The target was a HEPN domain-containing protein, or one domain of it: MTAQKIHLEKIKEHLQELKDAIAIGIEQRSATIGFHTSACAIDLIELYLHKTGKIPIGMQVKHEWFKRPKPGQKILPLAERNLKSDFPHKLAIIELLYSLEEKRNKLIYGHSTPPEIKQTLETFEKLQHILTEMLTAAGENFENAND

The starting binder was a nanobody (VHH): QVQLVESGGGSVQAGGSLRLSCAASGNISLGQLFGWFRQAPGKEREGVAALDSLDDTTYYADSVKGRFTVSLDNAKNTVYLQMNSLKPEDTALYYCAARSSPLLGSKLDPGRYRYWGQGTQVTVSA

The predicted pose of the binder on its target:
């Protein structure tokens, strides 16, 4: 519960920073958007995996795991090597995380156009929606089982 | 699953006030956008007011600005709609709804909300 509470507080902090950045202007806050969409998505999936016992206690999910493999790559991607457990929407979540990671460094360190920044936000919102629904379902199932 | 139960509906004369409540239960530990919607006979369901529990930001339809106030009691997980200066055209079935806090898009679009209450009737007589 304490570790779950800390995850929830960090997720809320990232969401607040993103909301504030959008209000200021996405062109003026692309680094903030790049950092917080990445960090929040990782915190969301990490919370889910810990809450459902899909990764070992204390294991941290890293955004670098979601570097998309190059066409023809023979080495197993880090996401597949580190996330061996099955869970709902796994392939869709991993694809969205790949898409988010591809844009991360350009937003943080480079120059991004408003459409690219909006696409990053849209990718994150899809992840947020899916993972929030999964977290709600996991909490609901746990509470019902204690009946 | 998030469960939403509205209460506080009733009949009132024009110019009167009502306070609707929406008790939220279930696993709602993440930021939520709570919305109030209404549907009058023969009309489409429309957004009235919304509150984002992330930072308590509120949103209002133009038709209710200055008359209605949405608020949240976090300790009770209850969203309120204070309706003042009621008019006969406010007569409708009022619904509470919820979704995860969005970053983009309309806050008053009923098609974007996941969880819905069963509704409470508000009737304003001339």
């Amino acid at each position: 519960m304490t570790a779950q509470k800390i995850h929830l507080e960090k997720i809320k902090e990232h969401l607040q920073e993103l909301k504030d950045a959008i209000a200021i202007g996405i062109e003026q806050r692309s680094a903030t958007i790049g950092f917080h969409t990445s960090a929040c998505a990782i915190d969301l999936i990490e919370l889910y995996l810990h809450k459902t016992g899909k990764i070992p206690i204390g294991m941290q999910v890293k955004h670098e795991w979601f570097k998309r493999p190059k066409p023809g790559q023979k080495i197993l991607p880090l996401a597949e090597r580190n996330l061996k457990s099955d869970f709902p929407h796994k392939l869709a979540i991993i694809e969205l995380l790949y898409s988010l990671e591809e844009k991360r460094n350009k937003l943080i360190y480079g120059h991004s156009t408003p459409p690219e920044i909006k696409q990053t936000l849209e990718t994150f919102e899809k992840l947020q929606h899916i993972l929030t629904e999964m977290l709600t379902a996991a909490g609901e199932n746990f509470e019902n089982a204690n009946d | 699953q998030v469960q939403l139960v509205e209460s506080g509906g009733g009949s009132v004369q024009a110019g009167g006030s009502l306070r609707l409540s929406c008790a939220a239960s279930g696993n709602i530990s993440l930021g939520q956008l709570f919305g109030w919607f209404r549907q009058a006979p023969g009309k489409e369901r429309e957004g009235v007011a919304a509150l984002d529990s992330l930072d308590d930001t509120t949103y209002y339809a133009d038709s209710v600005k200055g008359r209605f106030t949405v608020s949240l009691d976090n300790a009770k997980n209850t969203v309120y709609l204070q309706m003042n200066s009621l008019k006969p055209e406010d007569t409708a079935l009022y619904y509470c709804a919820a979704r995860s806090s969005p970053l983009l898009g309309s806050k008053l679009d009923p098609g974007r909300y996941r969880y819905w209450g069963q509704g409470t009737q508000v009737t304003v007589s001339a």

The site was largely helical, spanning target L8 to I22 and L121 to E140. Binder CDR2 faced the first stretch, while CDR1 and CDR3 reached both. Numbering is sequential along each chain and follows no antibody scheme. All structures and outcomes were computed, and none was measured experimentally.

The edit D55->M replaced a CDR2 aspartate that hydrogen-bonded to target Q16, formed a salt bridge with target K19 and lay against both. Predicted affinity was much lower, and the starting design remained the current lead. The variant could not be placed reliably on the target, possibly because methionine offered neither the charge nor comparable hydrogen bonding.

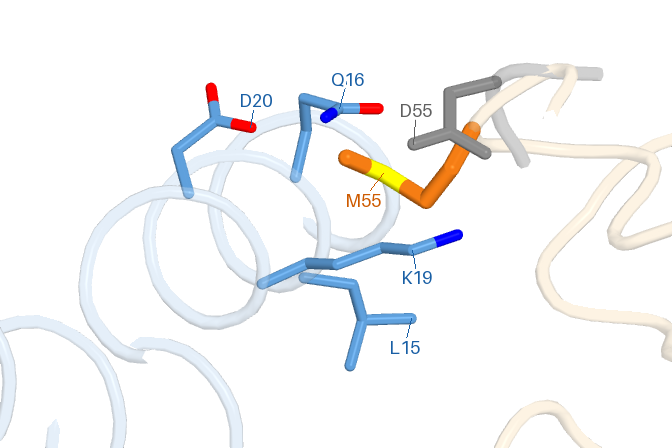
D55->M laid onto the earlier design's pose, with the old side chain gray, the new one orange and target L15, Q16, K19 and D20 blue. The close-ups each come from a single predicted structure, whose polar contacts are dashed; the text follows the consensus of the predictions, so the two can differ.

In CDR1, L30->I altered a leucine nestled against target L8, I11 and T132. Predicted binding was essentially unchanged, so leucine stayed. Isoleucine rested on target K12 instead, suggesting that a similar hydrophobic side chain could find comparable packing nearby.

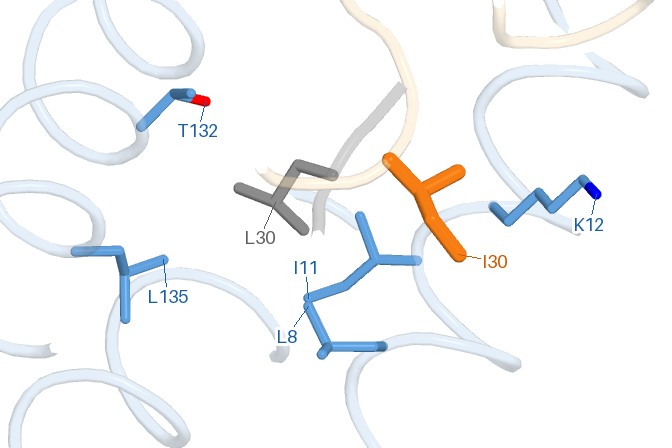
L30->I with target L8, I11, K12, T132 and L135.

R114->H exchanged a CDR3 arginine that lay along target E133 and formed a salt bridge with it. The predicted effect was positive, and the variant became the current lead. Histidine packed against target H129, a contact that may have been worth more than the salt bridge, since ion pairs must compete with water.

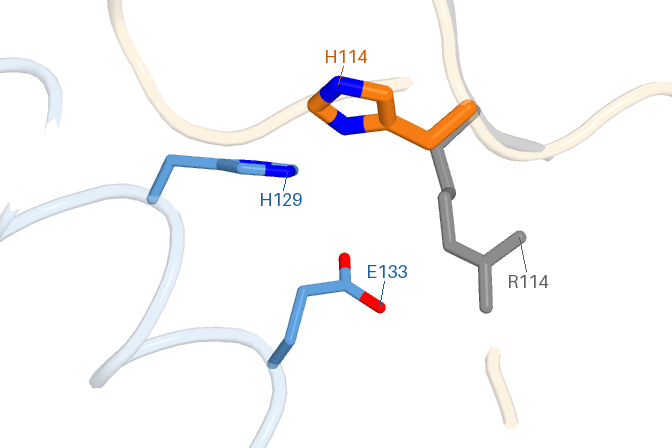
R114->H with target H129 and E133.

S29->A removed the hydroxyl from a CDR1 serine that only grazed target L8 and K12. Predicted affinity stayed about level, and the edit was not kept. Alanine brushed target T132 and T136, and binder D55 lost its hydrogen bond to target Q16. Neither that bond nor the hydroxyl appeared essential.

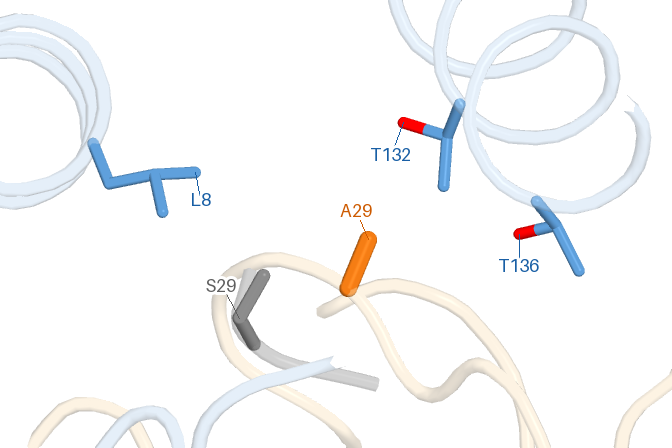
S29->A with target L8, T132 and T136.

Also in CDR1, Q32->F replaced a glutamine with no consistent target contact. By the model, this variant was more likely to bind, and it took over as the current lead. The ring settled against target T132, although binder L104 stopped packing against target E125. The gain plausibly came from burying more nonpolar surface.

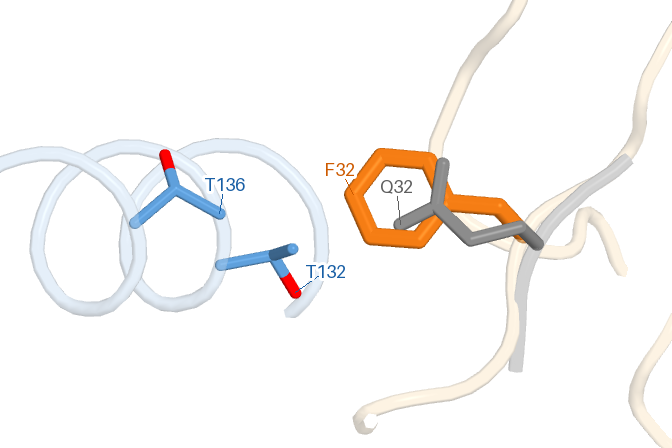
Q32->F with target T132 and T136.

F32->T swapped that ring, which rested on target T132, for a small polar side chain. Predicted binding was sharply reduced, and phenylalanine was retained. Threonine made no lasting contact, binder L30 came away from target T132 and L135, and binder T57 lost its hydrogen bond to target K19. The ring may therefore have helped position other binder residues too.

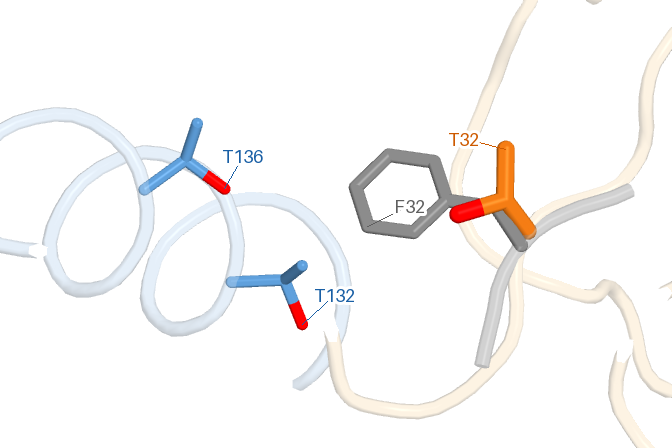
F32->T with target T132 and T136.

S100->N enlarged a CDR3 serine that sat against target T132. Predicted affinity was lower, so the edit was dropped. Asparagine hydrogen-bonded to target Q128 and H129, but these bonds perhaps failed to repay the cost of dehydrating and accommodating a larger polar group.

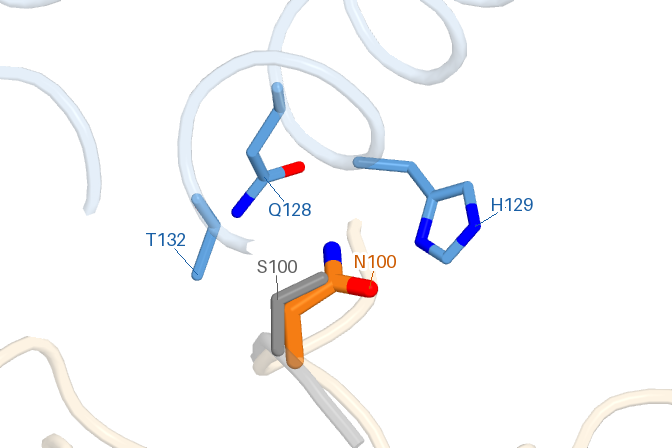
S100->N with target Q128, H129 and T132.

D55->A shortened the CDR2 aspartate that engaged target Q16 and K19. The predicted effect was strongly negative, and the current lead stood. Alanine still touched target K19, but the salt bridge and the bond to Q16 were gone. Target K19 traded its hydrogen bond with binder T57 for bonds to binder S101 and the P102 backbone, which apparently could not replace a charged partner.

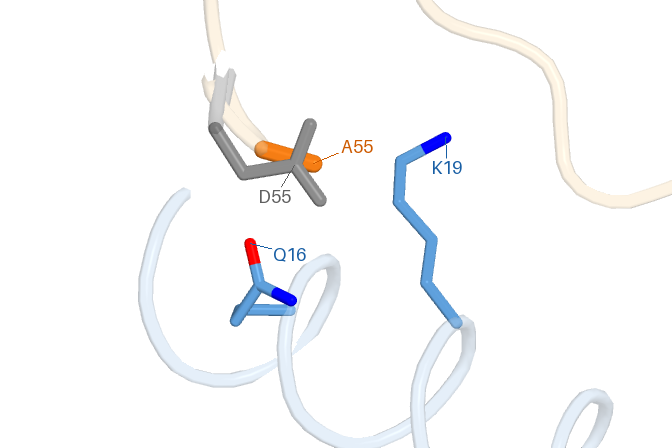
D55->A with target Q16 and K19.

D55->T put a hydroxyl-bearing side chain in place of the same carboxylate, again facing target Q16 and K19. The model rated the variant far less likely to bind, and it was set aside. Threonine merely leaned on target K19, which switched partners as it had with alanine. With methionine, alanine and threonine all costly, the negative charge was the likeliest requirement.

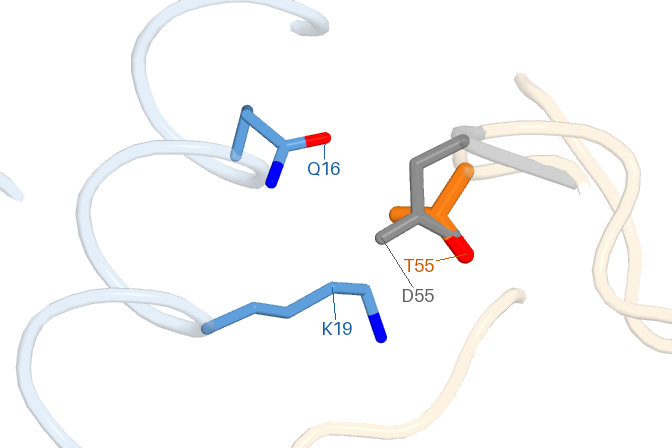
D55->T with target Q16 and K19.

S29->D added a charge at a CDR1 position whose backbone hydrogen-bonded to target K12 in the current lead. The predicted effect was neutral, and serine stayed. Aspartate kept that bond and touched target L8, while binder L104 regained its packing against target E125. As with alanine, the identity of this side chain seemed to matter little.

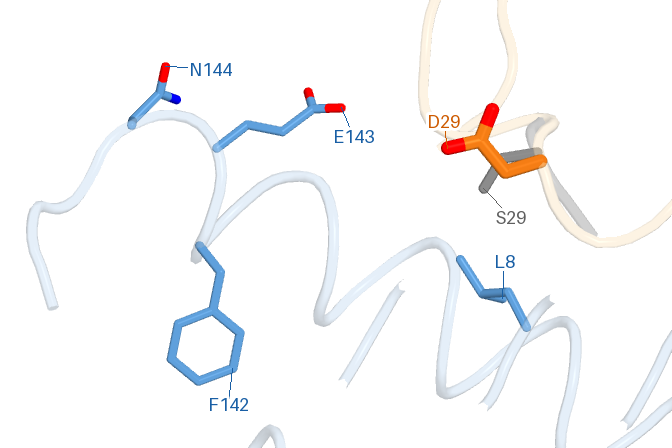
S29->D with target L8, F142, E143 and N144.

D52->T + R99->N + H114->L spanned two loops. D52 in CDR2 had formed a salt bridge with target K19, while in CDR3, R99 had skimmed target E125 and H114 had rested on target H129. Predicted affinity was far lower, and none of the edits was kept. No reliable binding arrangement emerged. Losing the K19 and H129 contacts may have contributed, but the individual effects could not be separated.

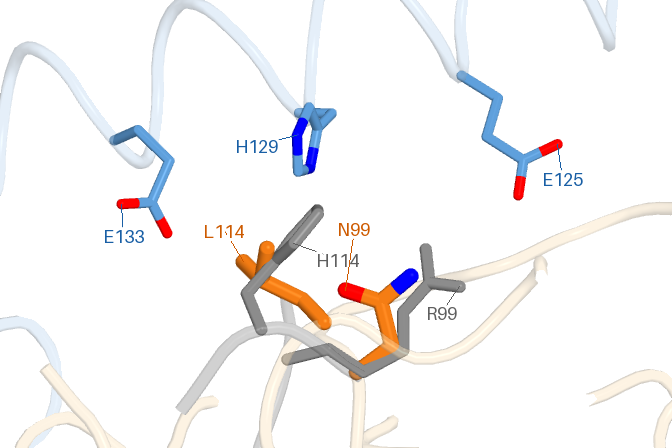
H114->L and R99->N with target E125, H129 and E133.

D52->W on its own replaced the aspartate paired with target K19. Predicted binding was reduced, leaving the current lead in place. Tryptophan lay against the lysine, but aromatic packing was probably an incomplete substitute for the salt bridge.

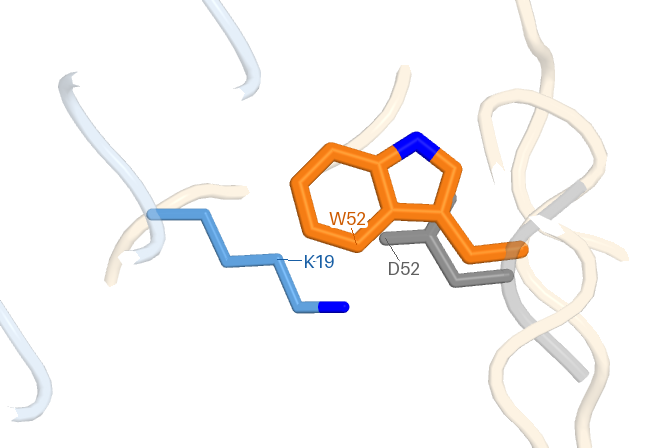
D52->W with target K19.

L54->N substituted an amide for a CDR2 leucine that covered target K12 and L15. This had a large negative predicted effect, so leucine was kept. Asparagine made only glancing contact with both. Though similar in size, it was presumably too polar for a patch formed by a leucine and the hydrocarbon stem of a lysine.

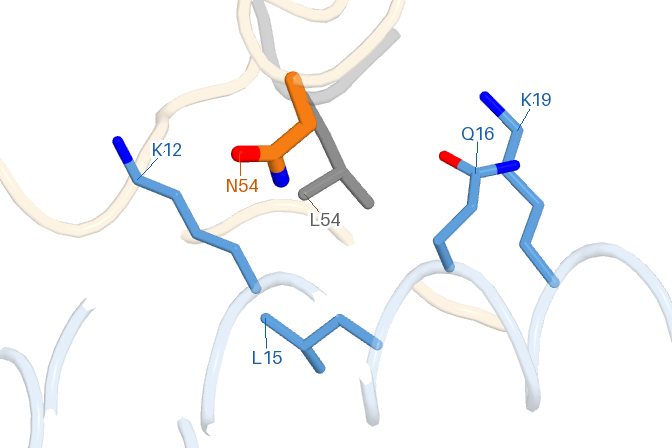
L54->N with target K12, L15, Q16 and K19.

D52->Y + L54->G + Y115->N changed the aspartate paired with target K19, the leucine on target K12 and L15, and a CDR3 tyrosine that packed against and hydrogen-bonded to target E133. The variant was much less likely to bind, by the model, and was discarded. Y52 lay on target K19, G54 had no persistent contact, and N115 scarcely reached target E133. Binder L30 and D55 also lost packing against target L135 and K19, respectively. The result agreed with the single edits at 52 and 54, but left the role of 115 unresolved.

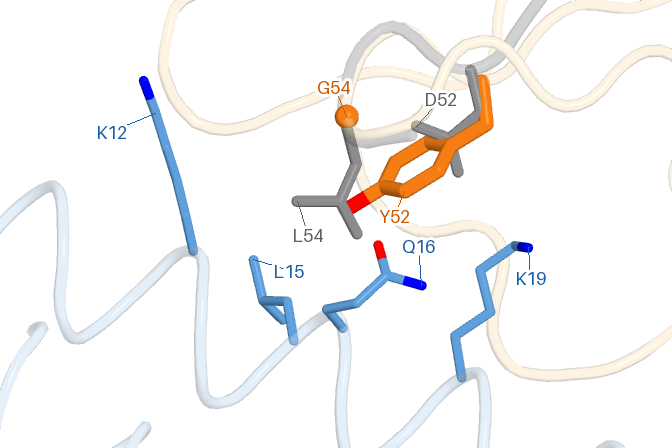
L54->G and D52->Y with target K12, L15, Q16 and K19.

G31->L + P102->S + R112->K combined one CDR1 edit with two in CDR3. G31 had lightly touched target K12, P102 had grazed target E125, and R112 had formed a salt bridge with that glutamate. Predicted affinity was higher, and all three edits entered the current lead. L31 only brushed target T132 and T136, S102 remained marginal at target E125, and K112 had no stable contact, so their own contacts did not explain the gain. CDR1 appeared to shift, however: binder L30 and F32 left target T132, L30 reached target L44, F32 moved onto target K12 and L15, and binder S29 lost its backbone bond to K12. This repacking may have been responsible, though no single edit could be credited.

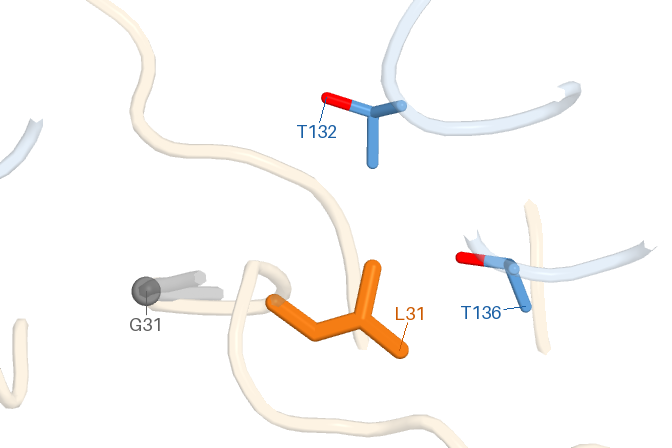
G31->L with target T132 and T136.

That variant was the best overall, with much higher predicted affinity than the starting design. It carried G31->L + Q32->F + P102->S + R112->K + R114->H, and its interface was modelled with confidence.

Final sequence: QVQLVESGGGSVQAGGSLRLSCAASGNISLLFLFGWFRQAPGKEREGVAALDSLDDTTYYADSVKGRFTVSLDNAKNTVYLQMNSLKPEDTALYYCAARSSSLLGSKLDPGKYHYWGQGTQVTVSA

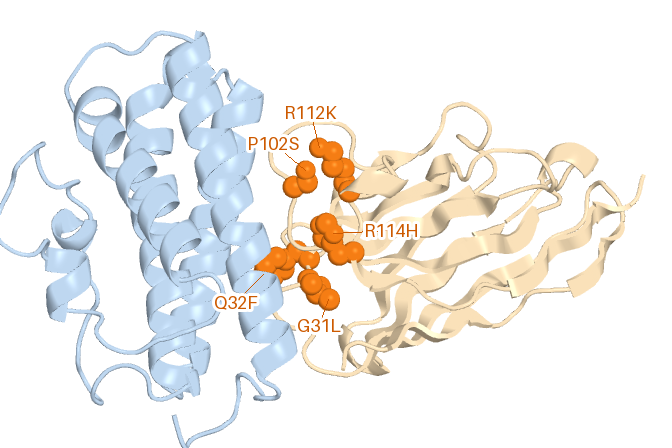
The whole final complex, with the target pale blue, the binder pale orange and side chains that differ from the start as orange spheres.

Overall, the predictions favored a binder that surrounded target K19 with acidic and polar groups: aspartates at 52 and 55, accompanied in the final model by hydrogen bonds from binder T57 and Y59. They also favored hydrophobic cover for target K12 and L15 from binder L54 and F32, a small serine at 100, and histidine over arginine at 114, beside target H129. Binder L30 lay among target L8, I11, L44 and L135; isoleucine had been tolerated there earlier, as had alanine and aspartate at 29. Binder L103 and L104 packed against the helices and hydrogen-bonded through their backbones to target E125, but were never varied. By these predictions, the changes to avoid were removing the charge at 52 or 55, making 54 polar, replacing the ring at 32 with a small polar residue, and enlarging 100 to asparagine, even though that added hydrogen bonds.